# Mutating a nanobody against gamma-glutamylcyclotransferase

The target is gamma-glutamylcyclotransferase from Thermodesulfobacteriota: MSERSPPSDCVFVYGTLKRGGRYHRRIAPFARAWAEGWVPGRLVDLGAYPGWVPGRGRVWGEVVRIEPAAEALAVLDDLEDYHGPGDPANLYERVRVRVETGTGPVEAWAYRYLGPTAGRRVVPGGRWPVGRPGLG

The starting nanobody, numbered sequentially along its chain: QVQLQESGGGLVQAGGSLRLSCAASGSSIIIYDMGWYRQAPGKQRELVAHSELLGYATYADSVKGRFTISRDNAKNTVYLQMNSLKPEDTAVYYCNAERVKRTGTIYDYWGQGTQVTVSS

Co-folded model of the target and the binder:
Amino acid sequence: MSERSPPSDCVFVYGTLKRGGRYHRRIAPFARAWAEGWVPGRLVDLGAYPGWVPGRGRVWGEVVRIEPAAEALAVLDDLEDYHGPGDPANLYERVRVRVETGTGPVEAWAYRYLGPTAGRRVVPGGRWPVGRPGLG
Amino acid sequence: QVQLQESGGGLVQAGGSLRLSCAASGSSIIIYDMGWYRQAPGKQRELVAHSELLGYATYADSVKGRFTISRDNAKNTVYLQMNSLKPEDTAVYYCNAERVKRTGTIYDYWGQGTQVTVSS
Repeated sequence: MSERSPPSDCVFVYGTLKRGGRYHRRIAPFARAWAEGWVPGRLVDLGAYPGWVPGRGRVWGEVVRIEPAAEALAVLDDLEDYHGPGDPANLYERVRVRVETGTGPVEAWAYRYLGPTAGRRVVPGGRWPVGRPGLG
Repeated sequence: QVQLQESGGGLVQAGGSLRLSCAASGSSIIIYDMGWYRQAPGKQRELVAHSELLGYATYADSVKGRFTISRDNAKNTVYLQMNSLKPEDTAVYYCNAERVKRTGTIYDYWGQGTQVTVSS
């Protein structure tokens, strides 16, 4: 049995997992600190949830320190239906990203959308709204 | 997929206490919202207690202040501590595990139940 503090890491959340978001409760048990930040790309509106895709612009969200990281990532991978690198069933891929924050860059995990974007609206300002039921 | 097995039911006198256990296998309870439901003969199954990963719990009004749901993630087990039992608490108690995907798809899993009988 390990007697050391559980390992920690960071996750960038830009949609339903943000504070006030529909699925925030899935990350909150592991969250220890929060900071606002952004990553390069476009945020597309998929209805009840957004997708972060490559492109020009900024996607705004929150970097969160998670502890224990292994358990937190297992919960988040299940929510995001992520099955590991390269699985054709993945709707999102989990990637390492550099998040720009007010106190400098932070390395984090994030979930990038792999599905179709044709006909989808780009979210204005790259910032997903929170605090409304069903929008998460 | 998760398999759930309840235990700890039995016969108890009014005013007594019982602790129900729900042992999970096949999957870790950390990805589920966990809950206890009960069904008395001739009645619909009703929610008793529901626990999110945050440790926030909600309770049916009829059990609030008497029952407590808790988790032990290391043992992959959920508990229902039942105090100040009343004859109207007599029912089969079921453990439930619920998980949701970002798309909104919901998966429910149920145990086989454990009988609780409260004699007056």

All structures and binding effects here are computed predictions, not experimental measurements.

## Step 1: I30→F, I31→M, R102→W

Do I30→F and I31→M in the binder's CDR1, with R102→W in CDR3, hurt binding?

Prediction: Yes, badly. The isoleucines originally lie against target E71, V75 and D78, while R102 forms a salt bridge with target E80 and a backbone hydrogen bond with L79. The variant has no reliable placement. Larger or longer side chains may fit poorly, but no single mutation can be blamed. The starting design remains the template, the best design so far.

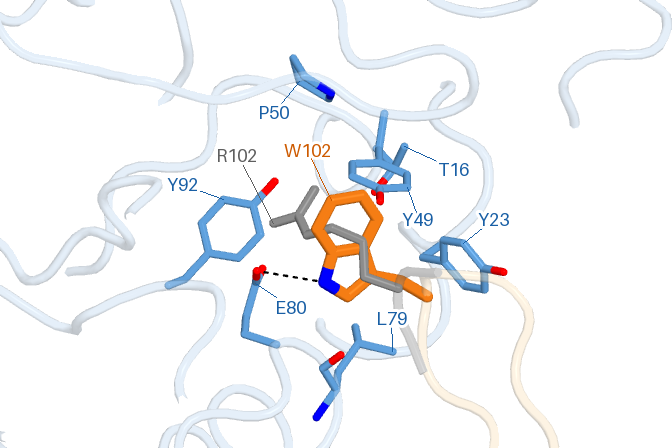
R102→W near target Y49, L79, E80 and Y92, with the old side chain gray, the new one orange and target residues blue. Throughout, dashed lines are the polar contacts of just the one model drawn; the text counts only contacts that most of the models share.

## Step 2: K101→L, G104→M

Do K101→L and G104→M in CDR3 improve binding, or are they a liability?

Prediction: They are a major liability, and the template stays. Binder K101 forms salt bridges with target D78 and D81 and hydrogen-bonds to D78's backbone; leucine's side chain can do neither. Methionine adds bulk where G104 only grazes target Y23. Either change could explain why the variant cannot be placed with confidence.

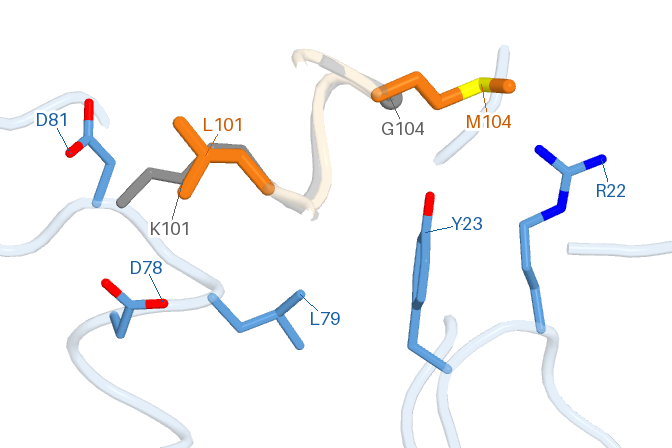
K101→L and G104→M near target Y23, D78 and D81.

## Step 3: I31→K, L53→N

What is the effect of I31→K in CDR1 and L53→N in CDR2?

Prediction: Negative, and strongly so. Binder I31 rests against target V75 and D78, and L53 brushes target R26, P29 and V75. With both made polar, no dependable binding mode emerges, perhaps because V75 loses its hydrophobic cover. Neither mutation is kept.

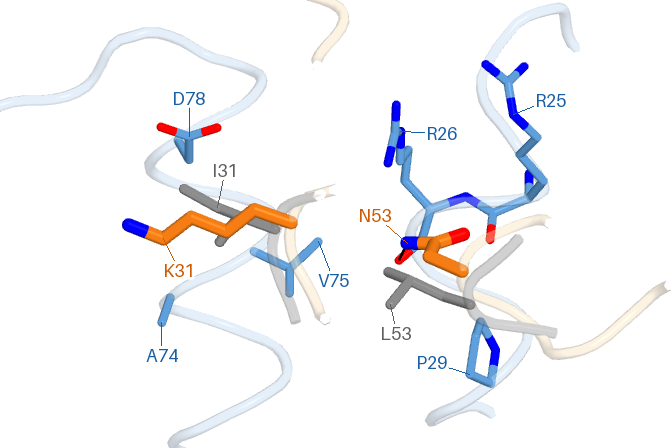
I31→K and L53→N near target R26, P29, V75 and D78.

## Step 4: A57→T, R102→M, T103→Y

Could A57→T in CDR2, with R102→M and T103→Y in CDR3, boost binding?

Prediction: Yes, they likely do, and this becomes the template. Binder M102 gives up the salt bridge to target E80 but keeps the backbone bond to L79, and its packing extends from Y49 and Y92 to Y23 and L79. Flexible, nonpolar methionine plausibly suits this aromatic patch.

Binder Y103 retains threonine's contact with target Y49, reaches L91 and hydrogen-bonds to D81. Position 57 has no lasting contact before or after. Elsewhere, binder Y56 gains contact with target R25, while binder D33 loses its bridge to it. The three mutations' contributions cannot be separated.

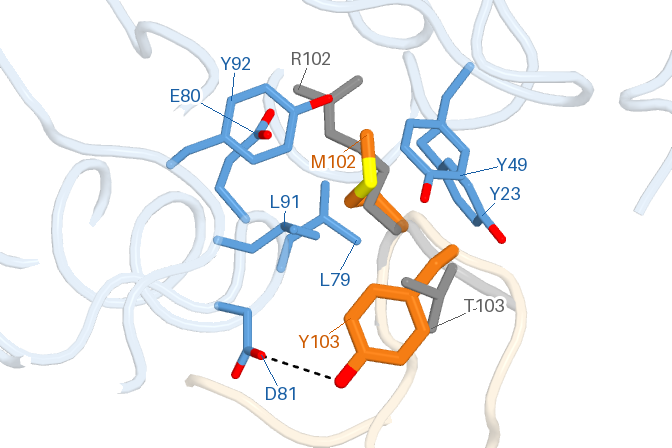
R102→M and T103→Y near target Y23, Y49, L79, D81 and L91.

## Step 5: R99→S, M102→D, Y103→L

Which bin fits R99→S, M102→D and Y103→L in CDR3: stronger binder, weaker binder or no change?

Prediction: A much weaker binder, with no trustworthy placement. Serine cannot reproduce R99's salt bridge to target D78, and leucine lacks the hydroxyl Y103 offers target D81. Aspartate brings negative charge to a hydrophobic patch beside target E80. Any of these may contribute, and the template stands.

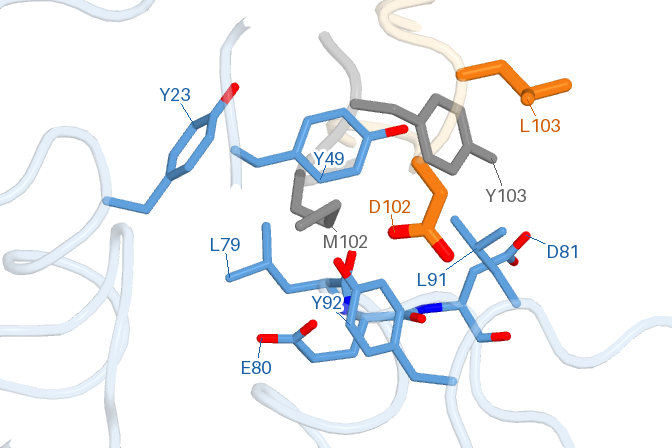
M102→D and Y103→L, laid onto the template's pose, near target Y49, L79, E80 and D81.

## Step 6: I31→M, L53→Y, Y56→F

A basic question: what do I31→M in CDR1, and L53→Y and Y56→F in CDR2, do to affinity?

Prediction: They reduce it sharply and are dropped. In the template, these binder positions touch target D78, R26 and R25, respectively. The variant's position is too uncertain to assign new contacts. Altered shape at 31, extra bulk at 53 and the missing hydroxyl at 56 are all possible causes.

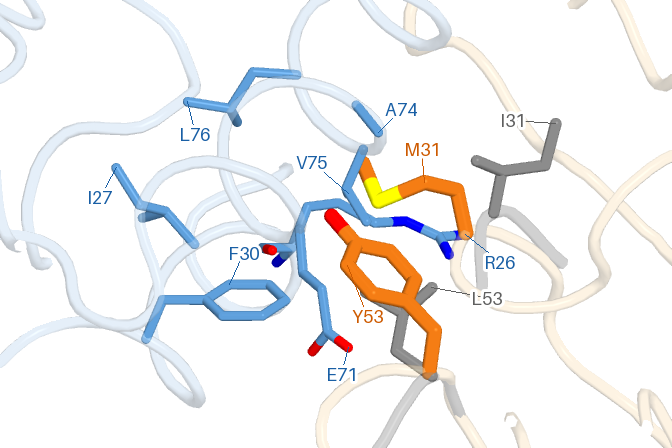
L53→Y and I31→M, laid onto the template's pose, near target R26, F30, A74 and V75.

## Step 7: D33→N

Does D33→N in CDR1 hurt binding?

Prediction: Yes, severely. Binder D33 forms a salt bridge with R26 on a target helix. Asparagine is nearly the same size but neutral, and the variant finds no convincing fit. This suggests the charge itself matters, and the template keeps D33.

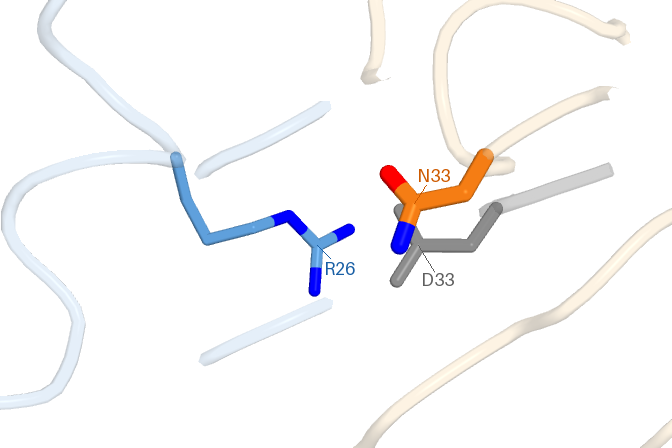
D33→N beside target R26.

## Step 8: D33→Q

Does D33→Q, at the same CDR1 position, improve binding, or is it a liability?

Prediction: It is a liability, though a smaller one than asparagine. Glutamine reaches farther but also lacks the charge to pair with target R26, and the binding mode is again uncertain. Both amides point to a need for an acid here, so D33 stays.

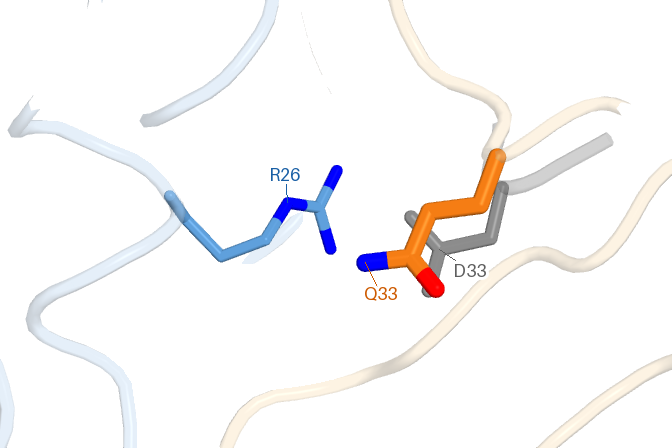
D33→Q beside target R26.

## Step 9: L54→I, Y103→H

How do L54→I in CDR2 and Y103→H in CDR3 affect binding?

Prediction: Positively, and both enter the template. Binder I54 touches target F30 as leucine did. H103 merely skims target Y49 and D81, giving up tyrosine's hydrogen bond, which therefore seems dispensable.

The gains appear elsewhere: binder E52 bridges to target R26, binder I31 meets target A74, and binder L53 meets target V75, although binder V100 leaves target Y23. The nanobody may be seated better, but neither mutation is tested alone.

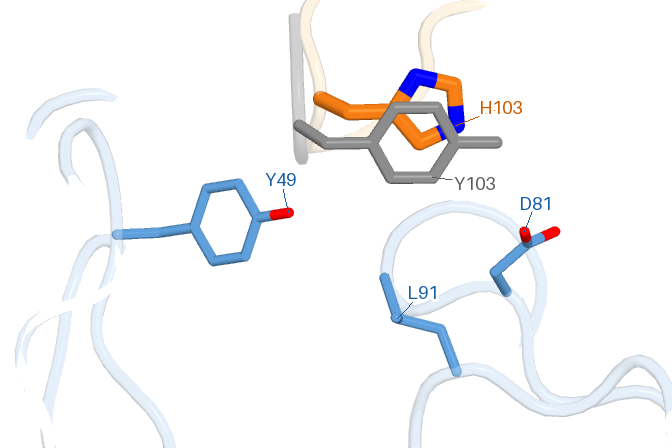
Y103→H near target Y49, D81 and L91.

## Step 10: D108→T

Could D108→T in CDR3 strengthen binding?

Prediction: Yes, it likely does, and it is carried forward. Neither aspartate nor threonine makes sustained contact with the target. The only contact change is that binder R99 loses its packing against target D78, while their salt bridge persists. The contacts do not explain this gain.

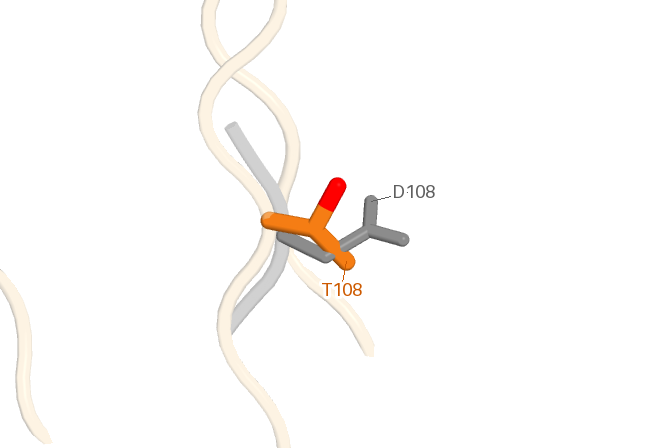
D108→T, with no target residue close enough to be drawn.

## Step 11: I30→T, I31→T, V100→T

Where do I30→T and I31→T in CDR1, with V100→T in CDR3, belong: stronger binder, weaker binder or no change?

Prediction: A far weaker binder, so the template is unchanged. Binder I30 lies against target E71, binder I31 against target A74 and D78, and binder V100 against target R26. Threonine keeps their branching but adds a hydroxyl. No credible complex results, possibly because these contacts need nonpolar surface.

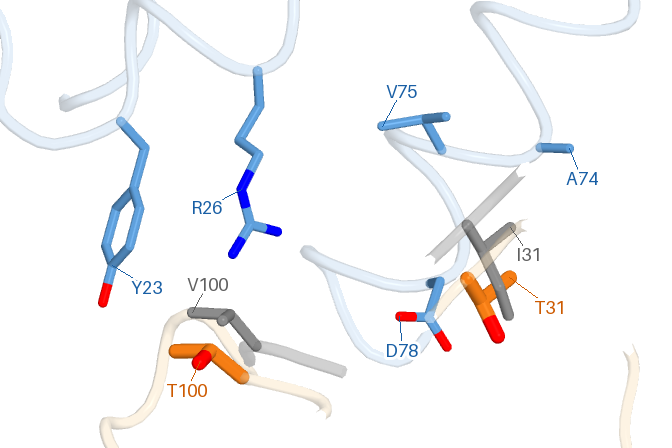
V100→T and I31→T near target Y23, R26, A74, V75 and D78.

## Step 12: I31→L

Put simply, what does I31→L in CDR1 do to affinity?

Prediction: It lowers it greatly, and I31 stays. Leucine still touches target D78 but trades A74 for V75. Binder E52 loses its bridge to target R26, and binder Y56 leaves target R25 and P29. Binder I54 picks up those two contacts and binder D33 bridges to target R25, apparently without compensating. Since leucine and isoleucine are isomers, the position of the branch probably matters.

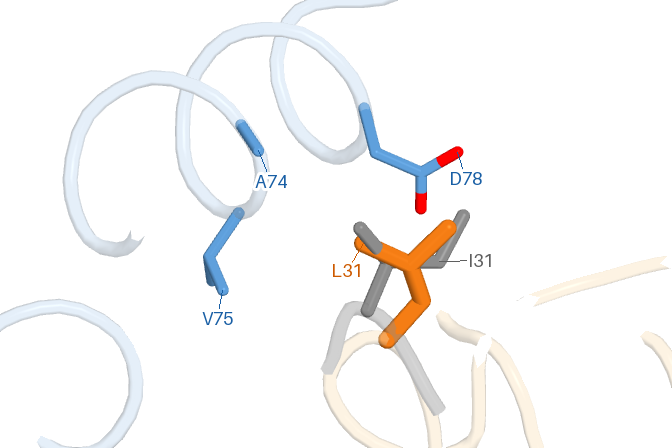
I31→L near target A74, V75 and D78.

## Step 13: L53→I

Does L53→I in CDR2 hurt binding?

Prediction: Yes, heavily, and the template retains L53. Both side chains touch target R26 and V75, but their neighbors shift. Binder I54 gains target P29 as binder Y56 loses it, binder I31 leaves target A74, and binder E52 again loses its bridge to target R26. Leucine's shape may help hold these surrounding contacts in place.

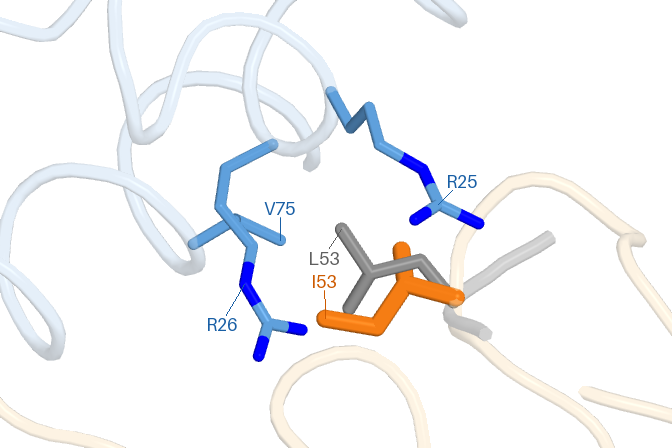
L53→I near target R25, R26 and V75.

## Step 14: G55→A

Is G55→A in CDR2 an improvement or a liability?

Prediction: It improves binding and joins the template. Glycine only brushes target P29, whereas alanine's methyl group sits against the proline ring. This small hydrophobic contact, perhaps with a stiffer loop, plausibly explains the gain. Binder K101 loses packing against target D78 but keeps its salt bridges.

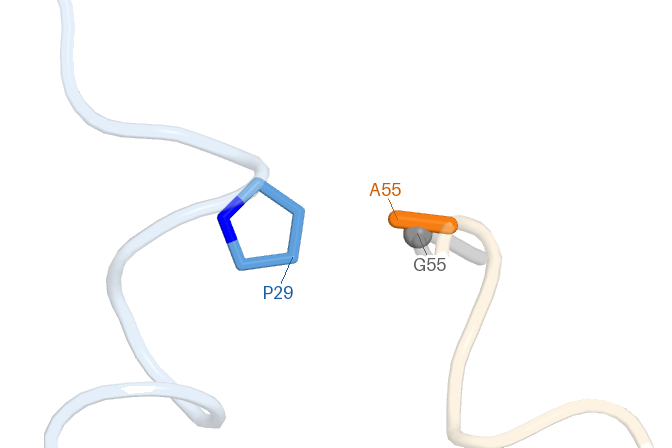
G55→A beside target P29.

## Step 15: I31→L, I54→V, K101→N

What is the effect of I31→L in CDR1, I54→V in CDR2 and K101→N in CDR3?

Prediction: Negative, by a wide margin, with no reliable placement. Leucine, already costly alone, disturbs a position touching target A74, V75 and D78. Valine shortens a side chain that only grazes target P29 and F30. Asparagine cannot form K101's salt bridges to target D78 and D81. Their shares of the loss are unknown, and none is kept.

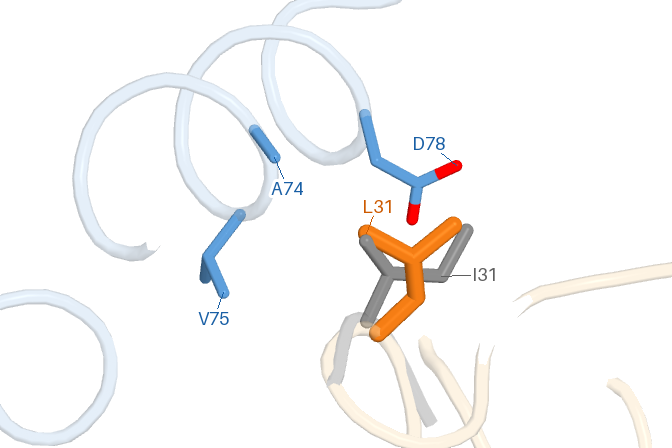
I31→L near target A74, V75 and D78.

## What this target wants from a binder

The best design comes from step 14 and carries L54→I, G55→A, A57→T, R102→M, T103→H and D108→T. It has a confidently modelled interface and is predicted to bind far better than the start.

Its sequence: QVQLQESGGGLVQAGGSLRLSCAASGSSIIIYDMGWYRQAPGKQRELVAHSELIAYTTYADSVKGRFTISRDNAKNTVYLQMNSLKPEDTAVYYCNAERVKMHGTIYTYWGQGTQVTVSS

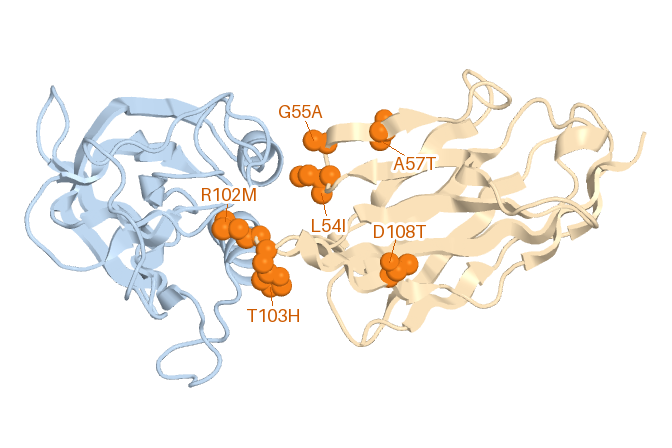
The final complex, with the target pale blue, the binder pale orange and side chains that differ from the start as orange spheres.

The predictions favor complementary charges: binder D33 and E52 facing target R25 and R26, and binder R99 and K101 facing the acidic D78 and D81 region. The evidence is clearest at 33, since 99 and 101 change only alongside other positions and E52 is never varied.

They also favor precisely shaped hydrophobic side chains: binder I31 against target A74, V75 and D78, and binder L53 against target R26 and V75, with binder I30 touching target E71. Alanine at 55 suits target P29, and binder Y56 covers target R25 and P29. In CDR3, the favored design has V100 against target Y23 and M102 among target Y23, Y49 and L79, with backbone hydrogen bonds securing the loop.

The predictions argue against neutral amides at 33, leucine at 31 and isoleucine at 53. More tentatively, they discourage removing the positive charges at 99 and 101 or making the hydrophobic contacts polar.